Researcher: What is the target, and where does the binder sit?

Modeller: It is a tetratricopeptide repeat protein from Nitrososphaerota, possibly just one domain of it. The site is almost entirely helical and mixes hydrophobic, polar and charged side chains. All structures and binding effects here are computed, not measured, and may be mistaken.

Researcher: The target sequence is: MKRELSKMLEIASKLCEDEKYTQALKYYENILRIESDNVAAIIDYGVTLQNLGLHKQALEMYDRALTIQPKNLDALINKGSVLHTLQKYSEAISCYNIVQSLDKKNTMAIAYKGLSVGEMGKIPSAIKYFKKALSIDNEYELAQISLDTAKRIMKSY

The starting design, a 67-residue minibinder, is: MEIDFSGLSEEQKLKLAQRVLERIENNRYKNRSLIELYRRIIEAPKDPRPGRDYAEVEEALEAELRR

Folding the sequences together gives this model.
Amino acid sequence: MKRELSKMLEIASKLCEDEKYTQALKYYENILRIESDNVAAIIDYGVTLQNLGLHKQALEMYDRALTIQPKNLDALINKGSVLHTLQKYSEAISCYNIVQSLDKKNTMAIAYKGLSVGEMGKIPSAIKYFKKALSIDNEYELAQISLDTAKRIMKSY
Amino acid sequence: MEIDFSGLSEEQKLKLAQRVLERIENNRYKNRSLIELYRRIIEAPKDPRPGRDYAEVEEALEAELRR
Repeated sequence: MKRELSKMLEIASKLCEDEKYTQALKYYENILRIESDNVAAIIDYGVTLQNLGLHKQALEMYDRALTIQPKNLDALINKGSVLHTLQKYSEAISCYNIVQSLDKKNTMAIAYKGLSVGEMGKIPSAIKYFKKALSIDNEYELAQISLDTAKRIMKSY
Repeated sequence: MEIDFSGLSEEQKLKLAQRVLERIENNRYKNRSLIELYRRIIEAPKDPRPGRDYAEVEEALEAELRR
């Protein structure tokens, strides 16, 4: 049972790396049938759904993970990301604020907060968040290109 | 076939680059190739070329993003 579950998780992970998301879903469904409260698998299933564009279903999986582990940083970050995609920027920022309260220097949460703030039109604030993320990890490519984009928007004013 | 972004205005480049950034935000597993695509758009030469159609470039980009 444990050896079979571990093997299924490894296969699902490799399928996701190869962008074979529909096949990966089938493995996660079977994994969760065996171990329905496996938080890591619930989150990975949600990420797979999100990459397939099934955003509301992904949100449901992240909420399910947070019911089991309310302080799971991966679930909070991913929930914020899917809320941002659904254009619920204030709710996304709330998720990222919770991550920051648990991990003050979480570069992903800081940068994603900047993305949501930027979509709300607060470009100078977004720039501050991207610079803060880069001060922690100067090789964080998402923060680099997001800062570049925000600066170009400011120049076009 | 690689999309040619040369000859676009800065405003046109920004529009396309923002579209790629939106895709990066929605796709957790494809960031490296999408980041490279963003940089190709931004770093493309500015010099205009006769016959370049922004709508054709935009359509080609959207097809690439749906891949």

Take I35T. In the binder's second helix, Ile35 rests against the target's Glu141 and Ile145.

Modeller: That mutant is a poorer predicted binder, with no reliable placement on the target. Threonine is smaller and more polar, so it probably covers the target's Ile145 less well.

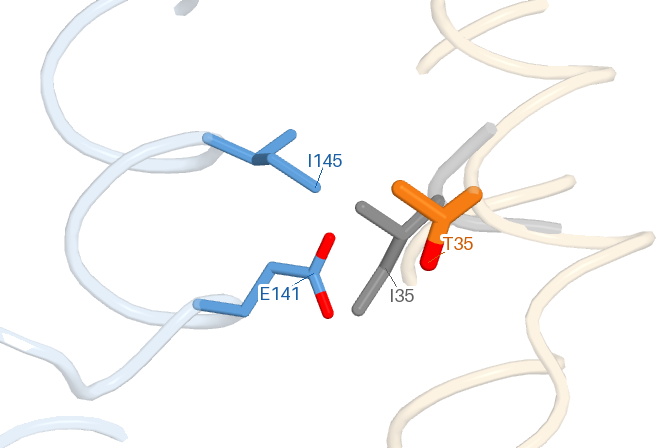
I35T beside the target's Glu141 and Ile145, with the old side chain gray, the new one orange and target residues blue. In every panel, a dashed line is a polar contact in that particular model; the text follows the consensus of the predictions, so the two can differ.

Researcher: What about N26D? Asn26, in the binder's first helix, touches and hydrogen-bonds to the target's Thr85.

Modeller: It ranks about the same. Aspartate keeps that bond and adds others to the target's Gln50 and His55. The cost of taking a charge out of water may offset them.

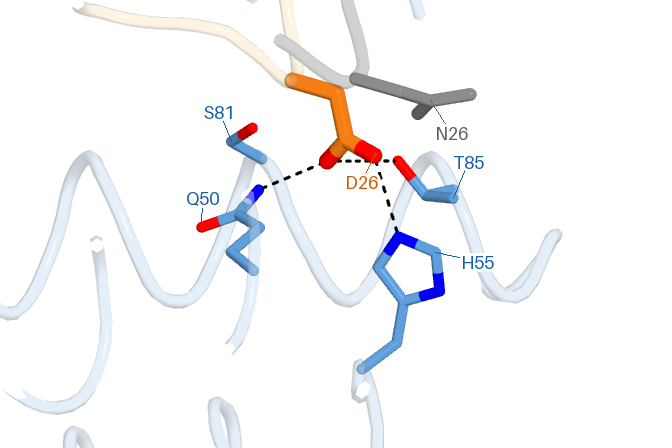
N26D with the target's Gln50, His55, Ser81 and Thr85.

Researcher: In the binder's loop, Arg28 lies against the target's Val47 and hydrogen-bonds to its Asn78. What does R28H do?

Modeller: The modelled interaction is essentially unchanged. Histidine keeps both partners, which may explain why, although the binder's Lys30 stops packing against the target's Glu19.

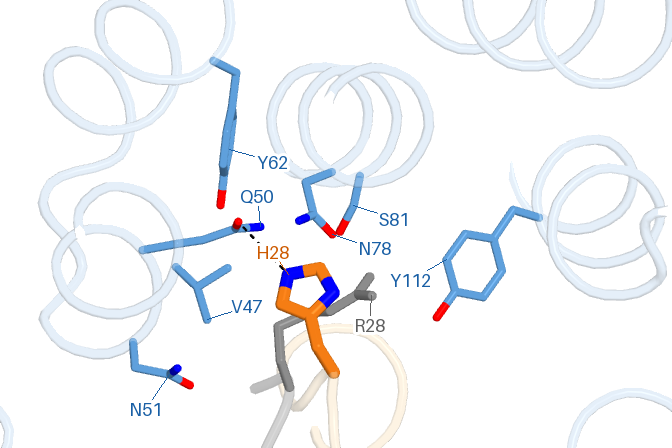
R28H with nearby target residues, including Val47 and Asn78.

Researcher: And E10L? Glu10, in the binder's first helix, forms a salt bridge with the target's Arg152.

Modeller: This swap is predicted to impair binding, and the binder's position becomes uncertain. Leucine cannot pair with a positive charge, so the lost bridge is the likely cause.

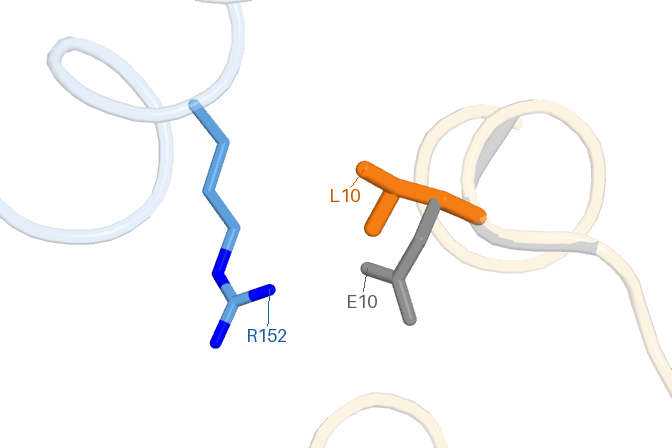
E10L laid onto the earlier design's pose, beside the target's Arg152.

Researcher: The binder's loop residue Tyr29 leans on the target's Cys16 and Val47. How does Y29F fare?

Modeller: It ranks level with the starting design. Phenylalanine sits against the target's Val47 and Asn51, suggesting that the hydroxyl is dispensable.

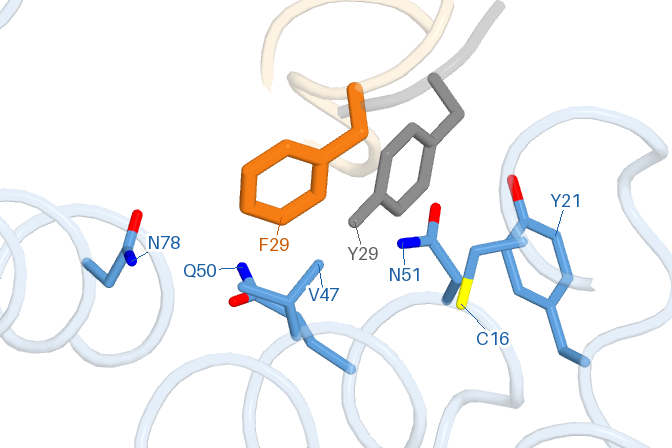
Y29F with nearby target residues, including Cys16, Val47 and Asn51.

Researcher: What happens with I24E? In the binder's first helix, Ile24 only grazes the target's Leu142 and Ile145.

Modeller: The modelled interaction gets weaker, and no dependable pose emerges. Even with so little contact to lose, a charge beside those hydrophobic side chains is probably costly.

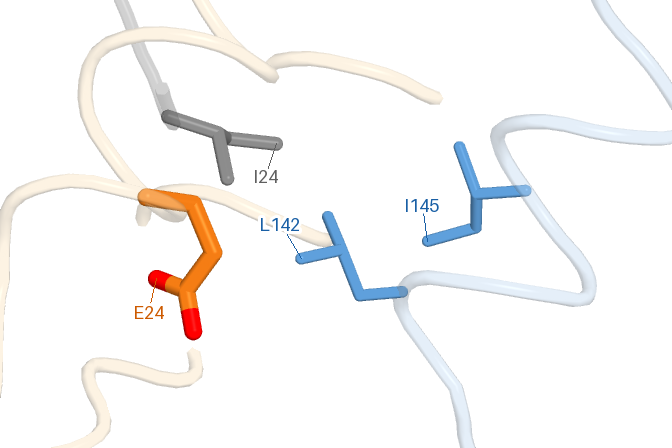
I24E beside the target's Leu142 and Ile145.

Researcher: Consider Y38V. Tyr38, in the binder's second helix, packs against the target's Ile145 and hydrogen-bonds to its backbone, as well as to Asp148 and Thr149.

Modeller: Predicted binding hardly changes. Valine keeps only the packing against Ile145, and the binder shifts, bringing the backbone of its Leu21 and Glu22 into hydrogen bonds with the target's His84. That rearrangement may compensate for the losses.

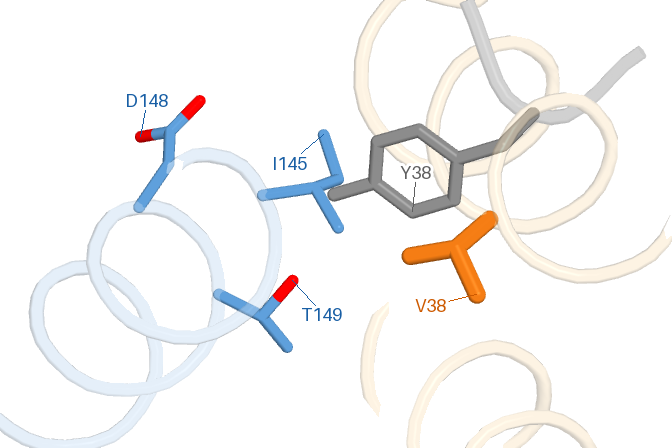
Y38V with the target's Ile145, Asp148 and Thr149.

Researcher: Does Y29L matter? It replaces the binder's ring that meets the target's Cys16 and Val47.

Modeller: The mutant ranks much as before, although leucine merely brushes Cys16. With the phenylalanine result, this suggests the position contributes little.

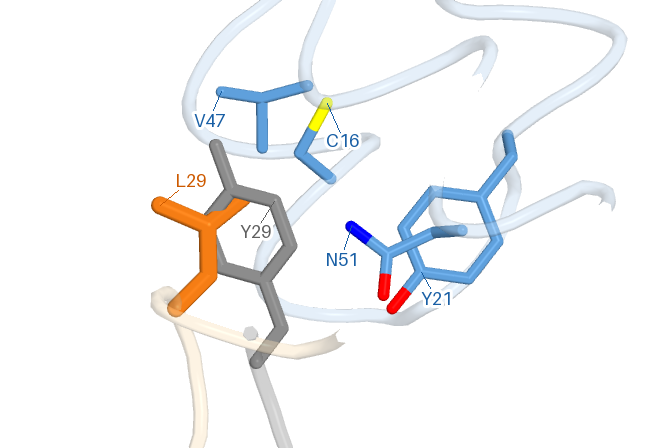
Y29L with the target's Cys16, Tyr21, Val47 and Asn51.

Researcher: And I35L, where the binder's isoleucine meets the target's Glu141 and Ile145?

Modeller: It ranks lower, with no trustworthy pose. Leucine is similarly hydrophobic but branches differently. Since threonine also ranks lower, both shape and hydrophobicity seem to count here. The starting design remains the current lead.

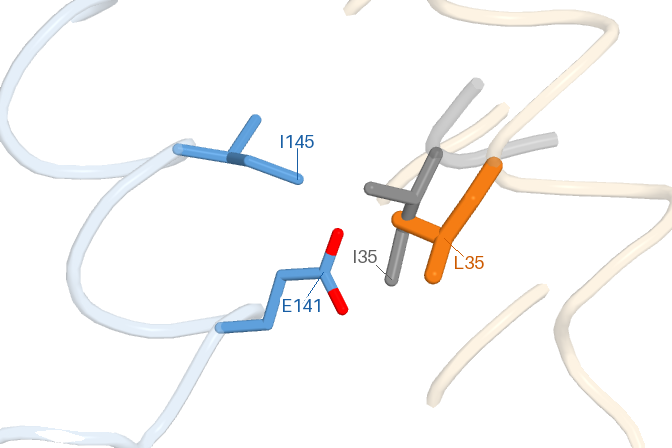
I35L beside the target's Glu141 and Ile145.

Researcher: Now E25M. Glu25, in the binder's first helix, hydrogen-bonds to the target's His84, lies against His84 and Leu115, and sits close to its Glu119.

Modeller: This is a far better predicted binder and becomes the current lead. Methionine nestles among the target's Ser81, His84, Tyr112 and Leu115, with a backbone hydrogen bond to Tyr112. A flexible, nonpolar chain probably suits this pocket, and it removes the likely repulsion from Glu119. The binder's Leu21 also gains the target's Leu115 and Ser146, while its Ile35 and Arg39 lose the target's Ile145 and Gln144, respectively.

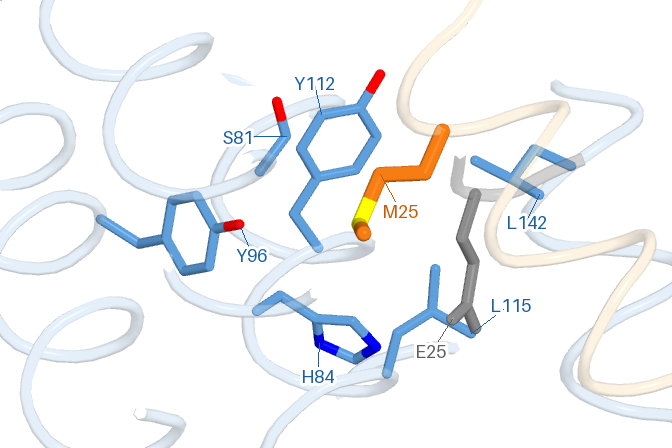
E25M among the target's Ser81, His84, Tyr96, Tyr112, Leu115 and Leu142.

Researcher: With Met25 carried forward, what does L14G do? Leu14, in the binder's first helix, rests on the target's Arg152 and Ile153.

Modeller: The modelled interaction gets much weaker. Glycine makes only glancing contact with the target's Thr149, and the binder's Gln18 picks up Ile153. Removing the side chain probably sacrifices hydrophobic packing, and glycine may also loosen the helix.

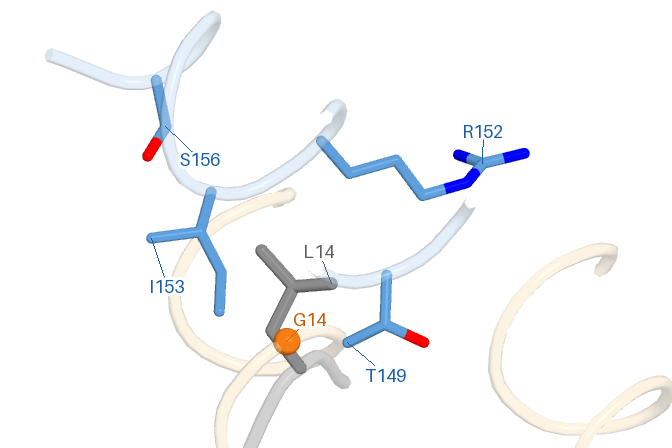
L14G with the target's Thr149, Arg152, Ile153 and Ser156.

Researcher: What of R67A? The binder's terminal Arg67 has only a faint contact with the target's Glu19.

Modeller: It ranks alongside the current lead. Alanine makes no consistent contact with the target, and there was apparently little to lose.

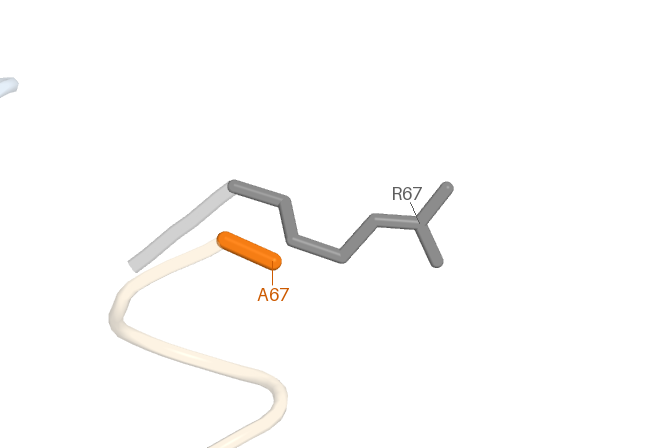
R67A, with no target residue close enough to be drawn.

Researcher: How about L14K, again replacing the binder's leucine against the target's Arg152 and Ile153?

Modeller: It is predicted to impair binding severely. The binder shifts, and lysine forms a salt bridge with the target's Glu119, while the bridge from the binder's Glu10 to Arg152 disappears. A positive charge may be unwelcome beside Arg152. Together with glycine, this points to a need for hydrophobic bulk.

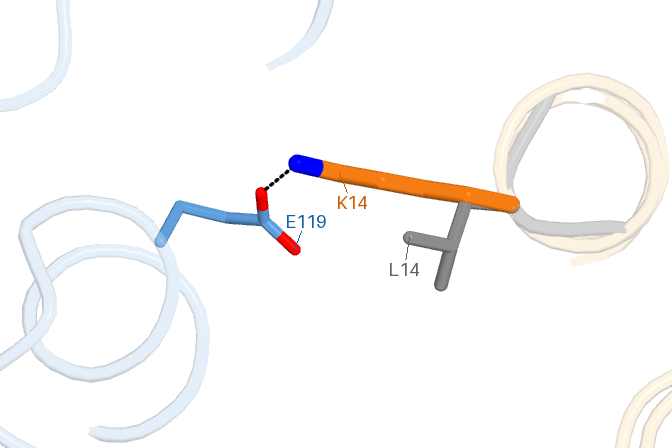
L14K beside the target's Glu119, with the old binder laid onto the new pose.

Researcher: And M25D? The binder's Met25 is surrounded by the target's Ser81, His84, Tyr112 and Leu115.

Modeller: The mutant ranks far lower and has no convincing placement. Aspartate is probably too short to fill the pocket, and it restores the negative charge that glutamate had near the target's Glu119.

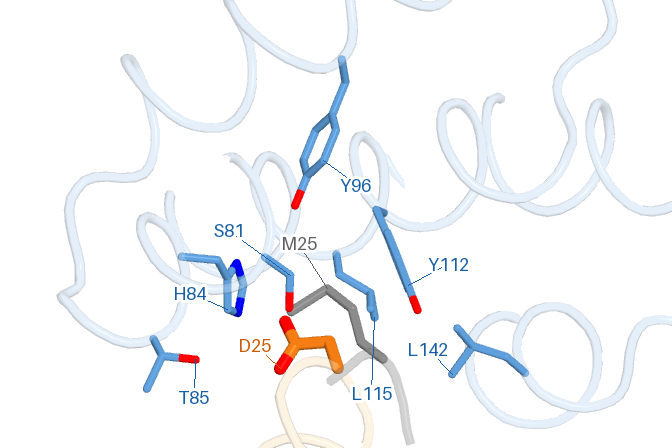
M25D with nearby target residues, including His84, Tyr112 and Leu115.

Researcher: In the current lead, the binder's Arg28 forms a salt bridge with the target's Asp44 and touches its Val47. What does R28K change?

Modeller: Predicted binding stays about the same. Lysine keeps the Val47 contact without the bridge. Histidine also keeps that contact, so modest packing may be all this position needs.

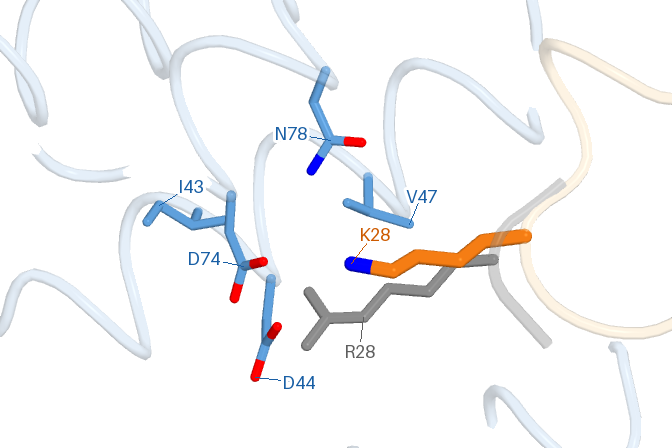
R28K with the target's Ile43, Asp44, Val47, Asp74 and Asn78.

Researcher: Take E10W, at the binder's glutamate that pairs with the target's Arg152.

Modeller: That gives a poorer predicted binder. Tryptophan lies against Arg152, but the binder's Leu14 loses that residue and its Leu21 loses the target's Leu115 and Ile145, despite new contacts elsewhere. As with leucine, nonpolar bulk seems unable to replace the charge pair.

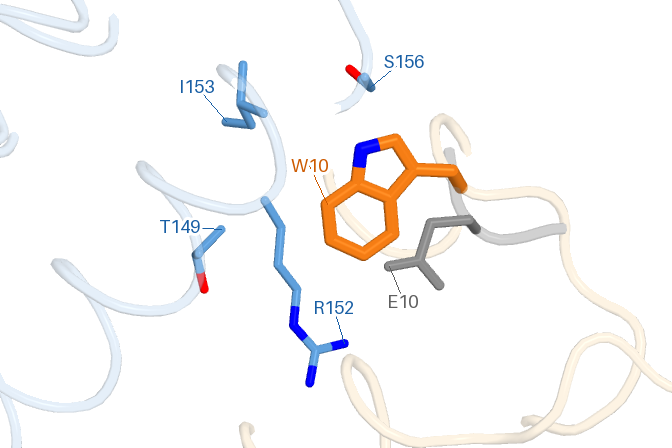
E10W with the target's Thr149, Arg152, Ile153 and Ser156.

Researcher: The binder's Asn26 now hydrogen-bonds to the target's Gln50, Ser81 and Thr85. What about N26F?

Modeller: The modelled interaction is about as strong as before. Phenylalanine rests on the target's Gln50 and Asn51, with a backbone hydrogen bond to Asn51, and the binder's Arg23 bonds to that residue's backbone. These contacts may balance those lost, and with aspartate also tolerated, the position looks permissive.

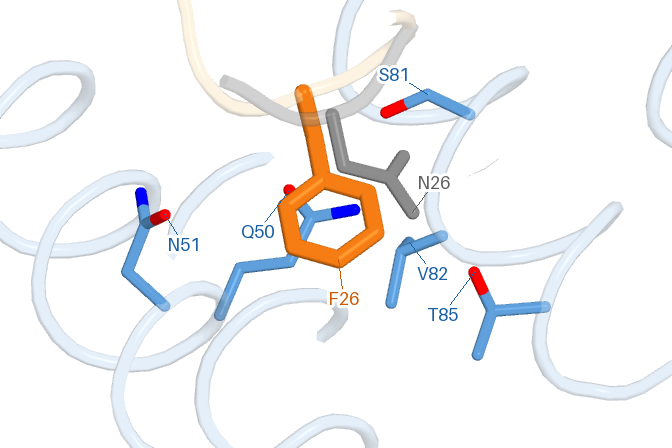
N26F with the target's Gln50, Asn51, Ser81, Val82 and Thr85.

Researcher: And Y38W? The binder's Tyr38 still packs against the target's Ile145 and hydrogen-bonds to its backbone and to Asp148 and Thr149.

Modeller: The swap is predicted to improve binding, so it is kept. Tryptophan spreads across Ile145 and Asp148 while hydrogen-bonding to Thr149, and the binder's Gln18 gains the target's Ile153. The broader ring probably adds useful packing. Valine's neutral result suggests that tyrosine's particular hydrogen bonds are replaceable.

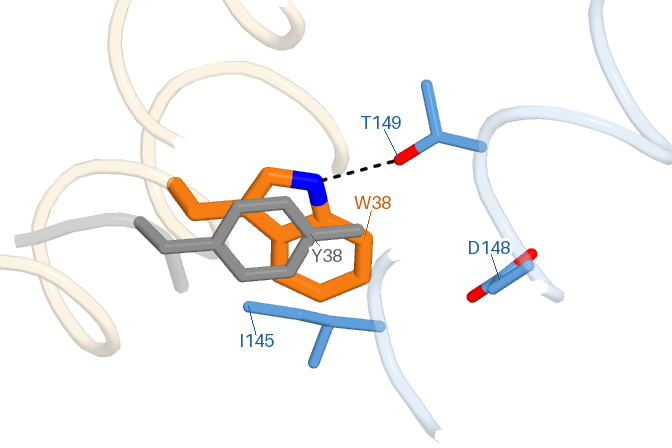
Y38W with the target's Ile145, Asp148 and Thr149.

Researcher: Which design comes out best overall?

Modeller: E25M+Y38W ranks far higher than the start, with a confidently predicted interface. Its sequence is: MEIDFSGLSEEQKLKLAQRVLERIMNNRYKNRSLIELWRRIIEAPKDPRPGRDYAEVEEALEAELRR

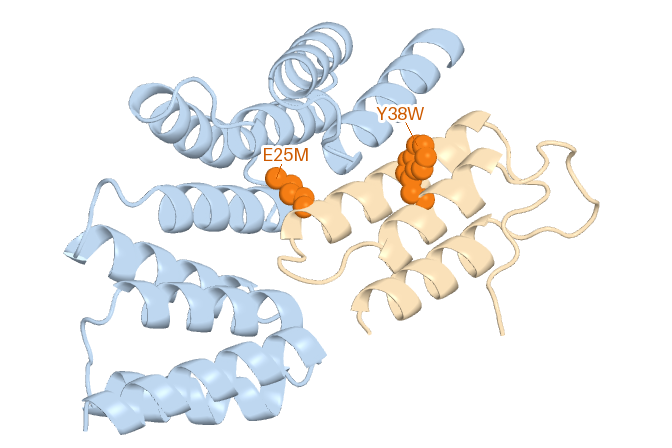
The final complex, with the target pale blue, the binder pale orange and the side chains that differ from the start as orange spheres.

Researcher: So what does this target want from a binder?

Modeller: The predictions favor a hydrophobic face along the binder's first helix. Methionine at 25 fills the pocket lined by the target's His84, Tyr96, Tyr112 and Leu115, leucine at 14 covers its Arg152 and Ile153, and isoleucine at 24 meets its Leu142. The binder's Leu21 also packs into this face, though no swap tests it. Glutamate is favored at 10, to pair with the target's Arg152. In the second helix, the preferences are isoleucine at 35, against the target's Glu141, and tryptophan at 38, over its Ile145 and Asp148.

Binder positions 26, 28, 29 and 67 tolerate the swaps tried. The predictions argue against acidic side chains at 24 or 25, glycine or lysine at 14, nonpolar replacements at 10, and threonine or even leucine at 35.